# Mutating a nanobody against an acylphosphatase

The nanobody covers a patch of an Actinomycetota acylphosphatase where a helix runs alongside the edge of a β-sheet. This surface mixes small hydrophobic side chains and a tyrosine with charged groups and exposed backbone.

Target sequence: MEDRTRVHVFVNGDLPQQEFCDAIATKAEEQNVTGWVKALSDGRIEAVLEGPRDEVYRVVGLCRAGPKGAKVDGVQVDREPPKNEKTFKKKK

Starting nanobody: QLQLVESGGGLVQAGGSMRLSCAASRNIFIYLTGWHRQAPGKQRELVAKIDAGFIYYADSVKGRFTISRDNTKNTVYLQMNSLKVEDTAVYYCAASVFVGEWDYWGQGTQVTVSS

The predicted pose of the binder on its target:
């Protein structure tokens, strides 16, 4: 009966990583989506998004669109069992 | 929920061209989108897809078909050139958040290529 969704996301492309992480965090907070986002040393963005399905999907949609200056080449999205994340954080 | 409506199908002579449209009820750009087709007696197959900046075509249509989208109209297109009888099928627009899955489907539009 729970409508919670958790997804693990990798964004590939030519990405302005700091701006991308900021955009994901802002959107997640607006949508009451919890989890985290991290800039990876190989240039990718990694995120975990947890919350109601439609809100999580909206944040994934931002990942596909990308903020100004991003050239997104693809977005890998995997389902995970919810872990009851309480906040959204930008990780180092 | 995302709703998808195909249009533009019909009858066309072999060698001809046809453009299919898929109108979406909300911003289609934020989804992975694509076109599938199902010929009589065959399994449904992916024809083309767009995932952000990535475009894929099936080998059978490469060079003849072009997928595109207009984000201001929330519409995905399939331009089909040099049509062959074997392109005859019901064509479906589809969209998803996930790679390798298709969560939302249109009702399909018939394309018939006569020799």

All structures, and the effects of all mutations, come from computational prediction rather than measurement. Numbering is sequential along each chain and follows no antibody scheme.

At the outset, the binder's CDR1 rests on the target helix at G61 and A65, CDR2 meets target R64 and V72, and CDR3 spans helix and sheet around target Y57, V60, V77 and R79. Each mutant is made from, and compared with, the best design so far, called the parent sequence. Mutations are always in the binder.

## 1. A52D and V99A

Binder A52, in CDR2, sits against target V72, while V99, in CDR3, grazes target V75. The pair is predicted to be deleterious and is dropped. The mutant has no reliable docked position. Burying a carboxylate beside a valine could be costly, but the two mutations cannot be separated.

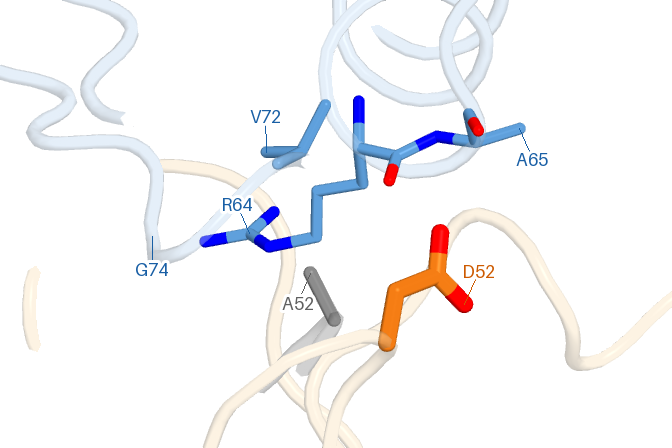
A52D laid onto the parent's pose, with the old side chain gray, the new one orange, and target R64, A65, V72 and G74 blue. In every panel, a dashed line is a polar contact in that particular model; some don't hold up in repeat predictions, and the text doesn't count them.

## 2. F98V

The ring of F98, in CDR3, lies against target V7, Y57, V77 and R79. Shrinking it to valine is predicted to be neutral, and the parent sequence stays. The full ring may be dispensable, although the placement is too uncertain to say what valine touches.

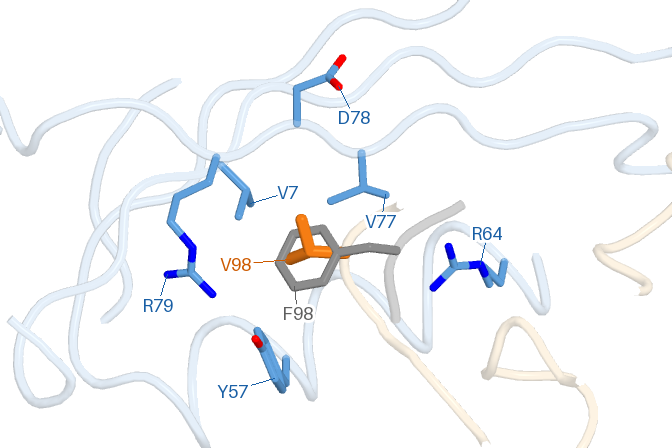
F98V with target V7, Y57, V77 and R79.

## 3. A52Y

Tyrosine replaces the alanine whose methyl group meets target V72. This mutant scores below the parent sequence and has no well-defined binding mode. With nothing else changed, the likeliest reading is that an aromatic ring lacks room between the target's helix and strand.

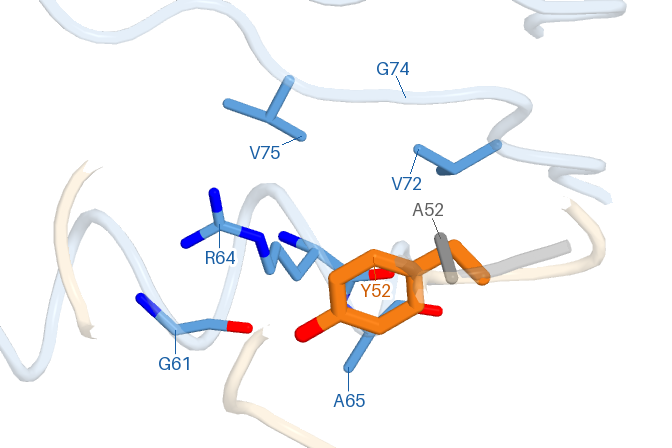
A52Y superimposed on the parent's pose, near target R64, A65, V72 and G74.

## 4. F98L

Leucine takes the place of the phenylalanine touching target V7, Y57, V77 and R79. The modelled interface deteriorates, leaving no dependable contacts to inspect. Lost bulk alone is a poor explanation, since the smaller valine is tolerated. Side-chain shape or backbone preference may matter more.

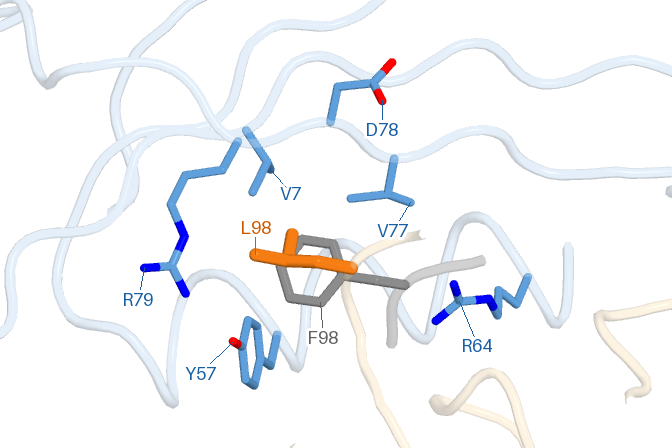
F98L among target V7, Y57, V77 and R79.

## 5. D51E and F98V

D51, in CDR2, forms a salt bridge with target R64. Here it grows by one methylene, while F98 gives up its ring beside target Y57 and V77. The combination is predicted to impair binding, and its docking is uncertain. Because F98V alone is neutral, suspicion falls on D51E: the charge is preserved, but its reach may no longer suit the arginine.

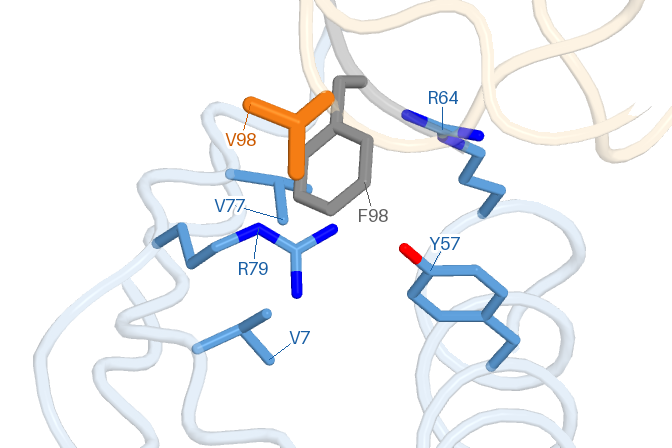
The F98V mutation of this pair, with target V7, Y57, V77 and R79.

## 6. D51P

Proline replaces the aspartate paired with target R64. The mutation is predicted to be deleterious, and no trustworthy complex emerges. Proline cannot make the salt bridge, and it also removes a backbone NH and restricts the loop, any of which could contribute.

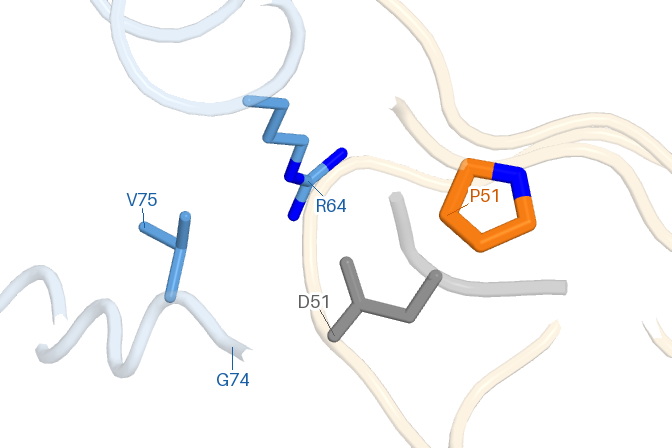
D51P beside target R64, G74 and V75.

## 7. F29M and A52E

F29, in CDR1, leans on target A65, and A52 on target V72. With methionine and glutamate in their places, the mutant scores below the parent sequence and cannot be positioned reliably. Crowding at binder position 52 would fit the A52Y result, though F29M may share the cost.

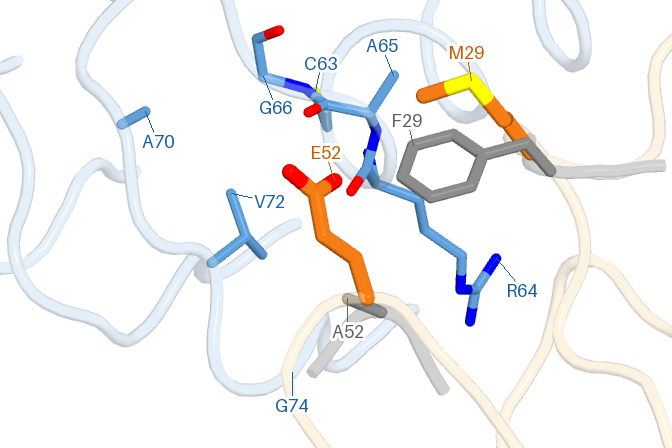
A52E and F29M laid onto the parent's pose, with target R64, A65, G66 and V72.

## 8. S96Y

S96, in CDR3, makes only glancing contact with target R64. Tyrosine here is predicted to impair binding. The new geometry is unresolved, but a large ring might disturb the space around that arginine, which binder D51 and the backbone of binder V97 both engage.

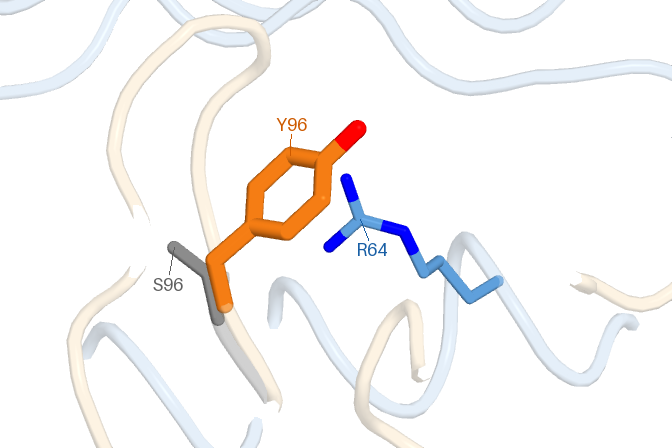
S96Y overlaid on the parent's pose, next to target R64.

## 9. L32N, A52W, G53V and Y104W

Binder L32 brushes target R64, A52 touches target V72, G53 shares a backbone hydrogen bond with that same valine, and Y104 has no consistent target contact. With all four replaced, the modelled interface deteriorates and the docking is ambiguous. Tryptophan at the apparently tight position 52 is a plausible cause, but no single mutation can be blamed.

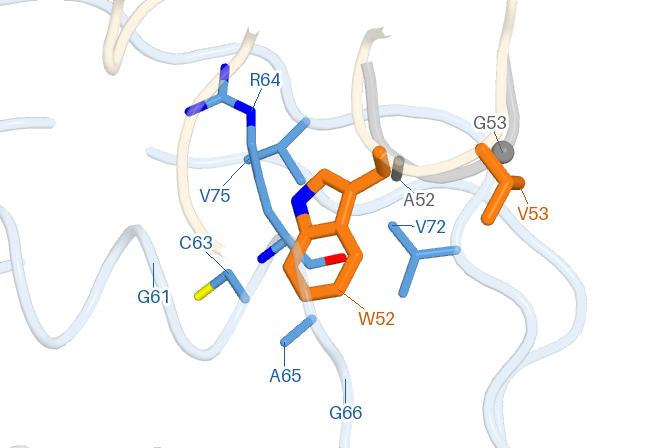
A52W and G53V placed on the parent's pose, with target R64, A65, V72 and V75.

## 10. L32P

L32, in CDR1 at the fringe of target R64, becomes proline. The mutant scores below the parent sequence, without a settled orientation. So marginal a contact hardly explains the loss; proline may instead distort the binder's own backbone.

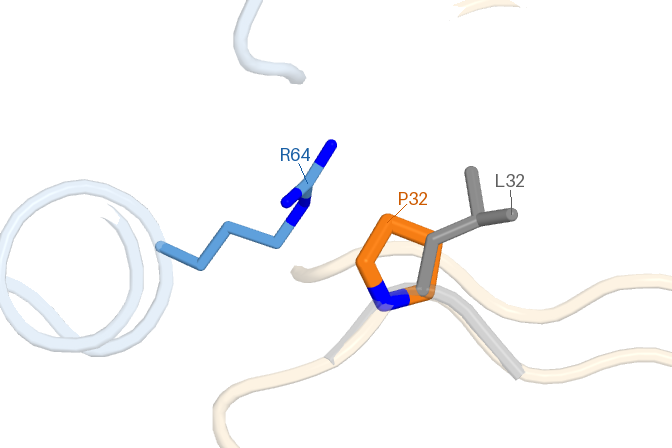
L32P laid onto the parent's pose, near target R64.

## 11. A52Y and V99L

Tyrosine again replaces the alanine against target V72, now with leucine replacing the valine that skims target V75. Together they are predicted to be deleterious, and the contacts cannot be assigned. A52Y is unfavorable alone, so the simplest inference is that V99L does not rescue it.

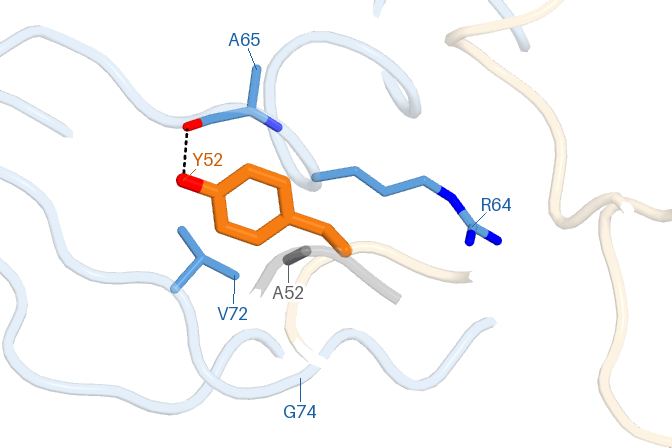
A52Y with target R64, A65, V72 and G74.

## 12. L32F and F54M

Both binder residues are peripheral: L32 just reaches target R64, and F54, in CDR2, just reaches target D73. The pair is predicted to impair binding, and the starting design remains the parent sequence. The mutant has no convincing placement, and those light contacts do not account for the result.

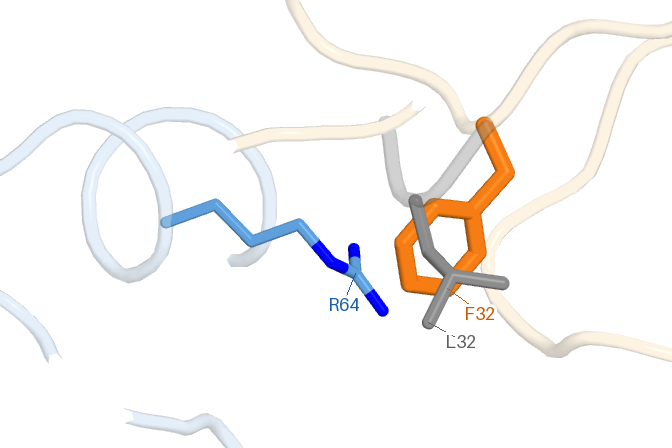
L32F beside target R64.

## 13. G53R

G53, in CDR2, holds target V72 through a hydrogen bond between their backbones. Arginine here is predicted to be beneficial, and G53R enters the parent sequence.

Binder R53 keeps the backbone bond, lies along target K71 and V72, and forms a salt bridge with target D73. Elsewhere, binder V99 settles against target Q76. Arginine probably suits this site because its aliphatic stem can cover the strand while its positive tip reaches the aspartate.

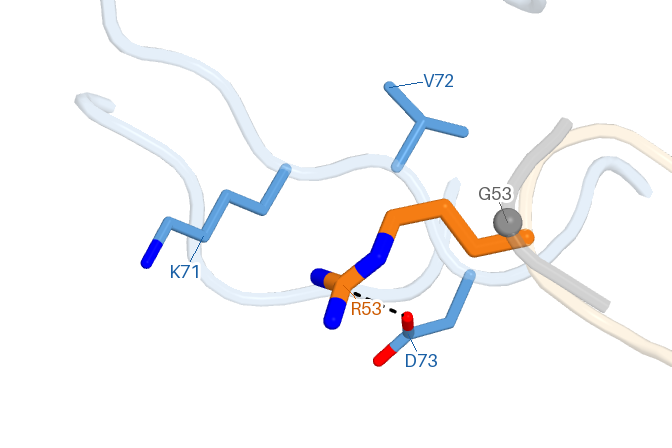
G53R with target K71, V72 and D73.

## 14. R53I

Isoleucine replaces the arginine that contacts target K71 and V72 and pairs with target D73. The mutant scores far below the parent sequence, and its position on the target becomes uncertain. Loss of the salt bridge is a likely cause, perhaps compounded by branching close to the hydrogen-bonded backbone.

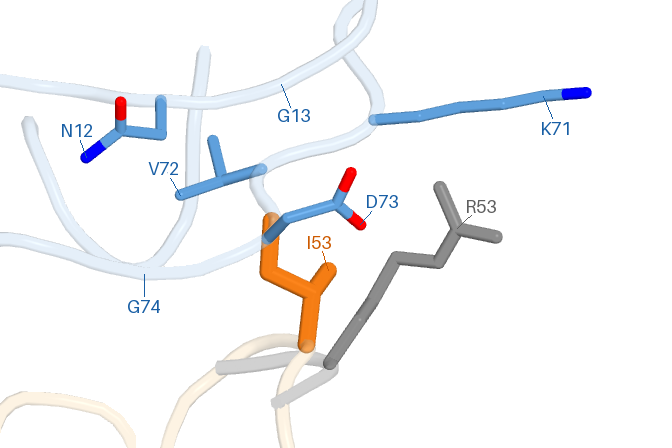
R53I superimposed on the parent's pose, with target K71, V72, D73 and G74.

## 15. L32F

Phenylalanine now replaces L32, a slight contact of target R64, with no accompanying mutation. The modelled interface deteriorates sharply, and no clear docking remains. The contacts offer little explanation, though a rigid ring might crowd the arginine or the binder's neighboring loops.

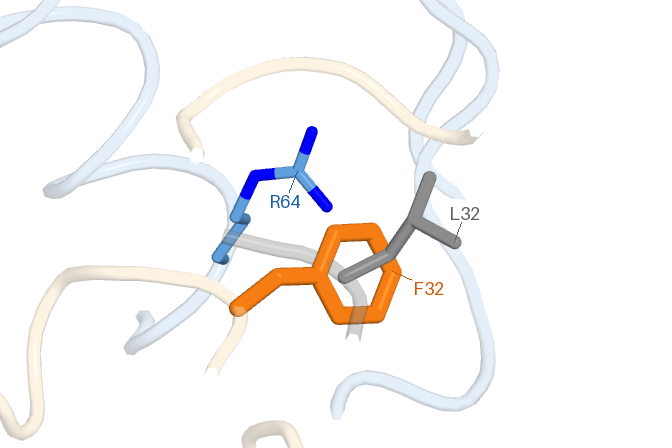
L32F and target R64.

## 16. R53L

Leucine replaces binder R53, which runs along target K71 and V72 to reach D73. This is predicted to impair binding severely, again without a reliable complex, so arginine stays. Leucine lacks isoleucine's β-branch yet also fares badly, suggesting that the shared problem is the loss of arginine's charge and reach.

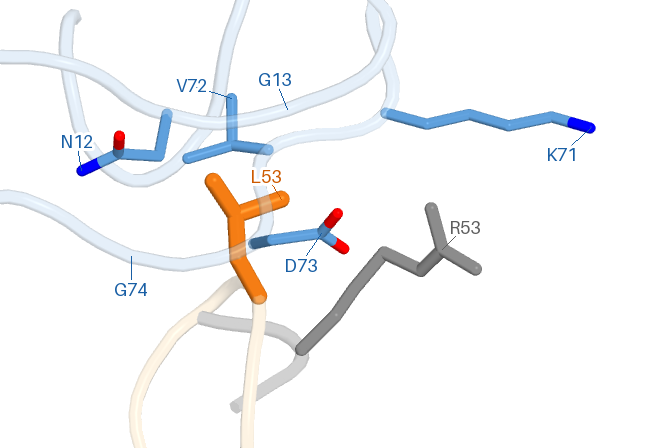
R53L overlaid on the parent's pose, with target K71, V72, D73 and G74.

## 17. V99T

V99 rests against target Q76, and threonine swaps one of its methyl groups for a hydroxyl. The modelled interface improves greatly, and V99T is carried forward alongside G53R.

T99 retains the Q76 contact and hydrogen-bonds to the backbone of target V77 through both its own backbone and its side chain. Binder R53 also draws against target D73. The gain probably arises because threonine preserves valine's shape while satisfying exposed polar groups on the strand's edge.

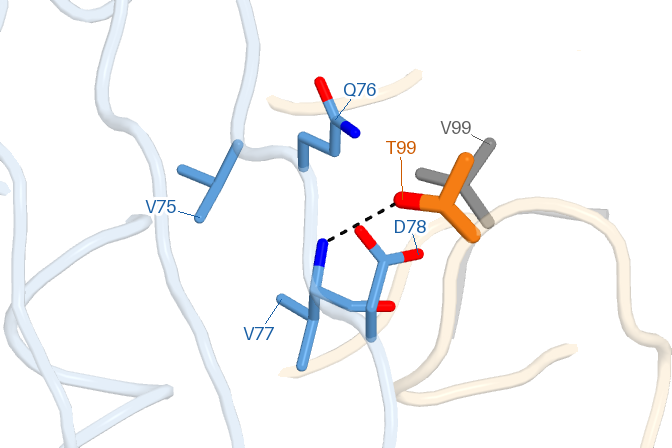
V99T along target V75, Q76, V77 and D78.

## 18. F29Q and L32Q

Two hydrophobic CDR1 residues become glutamine: F29, which lies on target A65, and L32, which grazes target R64. The pair is predicted to improve binding, and both join the parent sequence.

Each glutamine makes much the same contact as its predecessor. Elsewhere, binder Q1 gains a hydrogen bond to the target's own R53, binder I30 meets target Y57, and binder V97 meets target V77. Binder R53 loses its close packing with target D73 but keeps the salt bridge. A small resettling of the loops may explain the benefit, which cannot be assigned to either mutation alone.

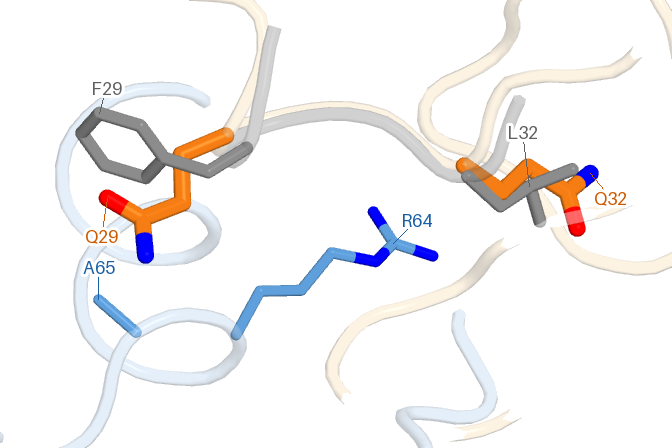
F29Q and L32Q with target R64 and A65.

## 19. I30F, A52G, F54A and F98V

Binder I30 touches target Y57 and G61, and its backbone hydrogen-bonds to target R64. A52 sits against target R64 and V72, F54 brushes target D73, and F98 covers target V7, Y57, V77 and R79. The mutant scores above the parent sequence, and all four mutations are kept.

F30 now lies on the target helix at G61 and A65, whose small size leaves room for a ring. G52 only skims target V72 and G74, and A54 likewise skims target D73 and G74. V98 retains target Y57, V77 and R79 but no longer reaches V7.

Binder D51 gains a backbone-to-backbone hydrogen bond with target G74, while binder R53 and E101 press against target D73 and R79, respectively. The Q1 hydrogen bond disappears, as does the packing of binder R53 with target V72 and of binder V97 with target V77. Trimming CDR2 may let its backbone approach the strand more closely, but the individual contributions are unknown, and F98V alone is neutral in the starting design.

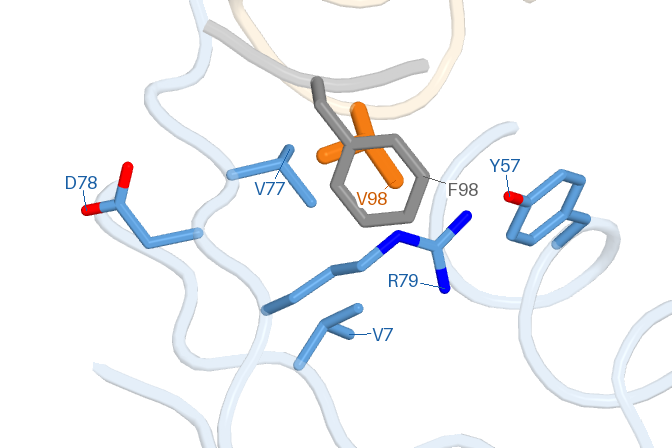
F98V with target V7, Y57, V77, D78 and R79.

## The resulting design

Mutant 19 is the best design overall and scores far above the start, with a confidently predicted interface. It carries F29Q, I30F, L32Q, A52G, G53R, F54A, F98V and V99T.

Final sequence: QLQLVESGGGLVQAGGSMRLSCAASRNIQFYQTGWHRQAPGKQRELVAKIDGRAIYYADSVKGRFTISRDNTKNTVYLQMNSLKVEDTAVYYCAASVVTGEWDYWGQGTQVTVSS

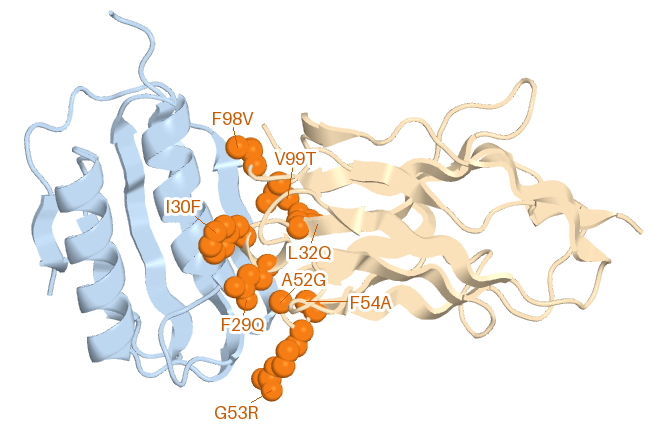
The whole final complex, with the target pale blue, the binder pale orange, and side chains that differ from the start as orange spheres.

## What this target wants from a binder

The predictions favor a binder that hydrogen-bonds along the target's exposed strand, with the backbones of binder R53, D51 and T99 meeting those of target V72, G74 and V77, respectively. They also favor matched charges: binder D51 with target R64, binder R53 with target D73, and binder E101 with target R79, although E101 is never varied. Arginine at 53 and threonine at 99 have the clearest support, since each improves the modelled interface as a single mutation.

Hydrophobic contact in the favored design comes from binder V97 and V98 around target Y57, and from binder F30 over target G61 and A65. That ring, the glutamines at binder positions 29 and 32, and the small residues G52 and A54 are supported only as parts of combinations.

Within the binder, the predictions favor keeping position 52 very small and aspartate at 51. They argue against aliphatic replacements for R53, proline at 32 or 51, phenylalanine at 32, tyrosine at 96 and leucine at 98.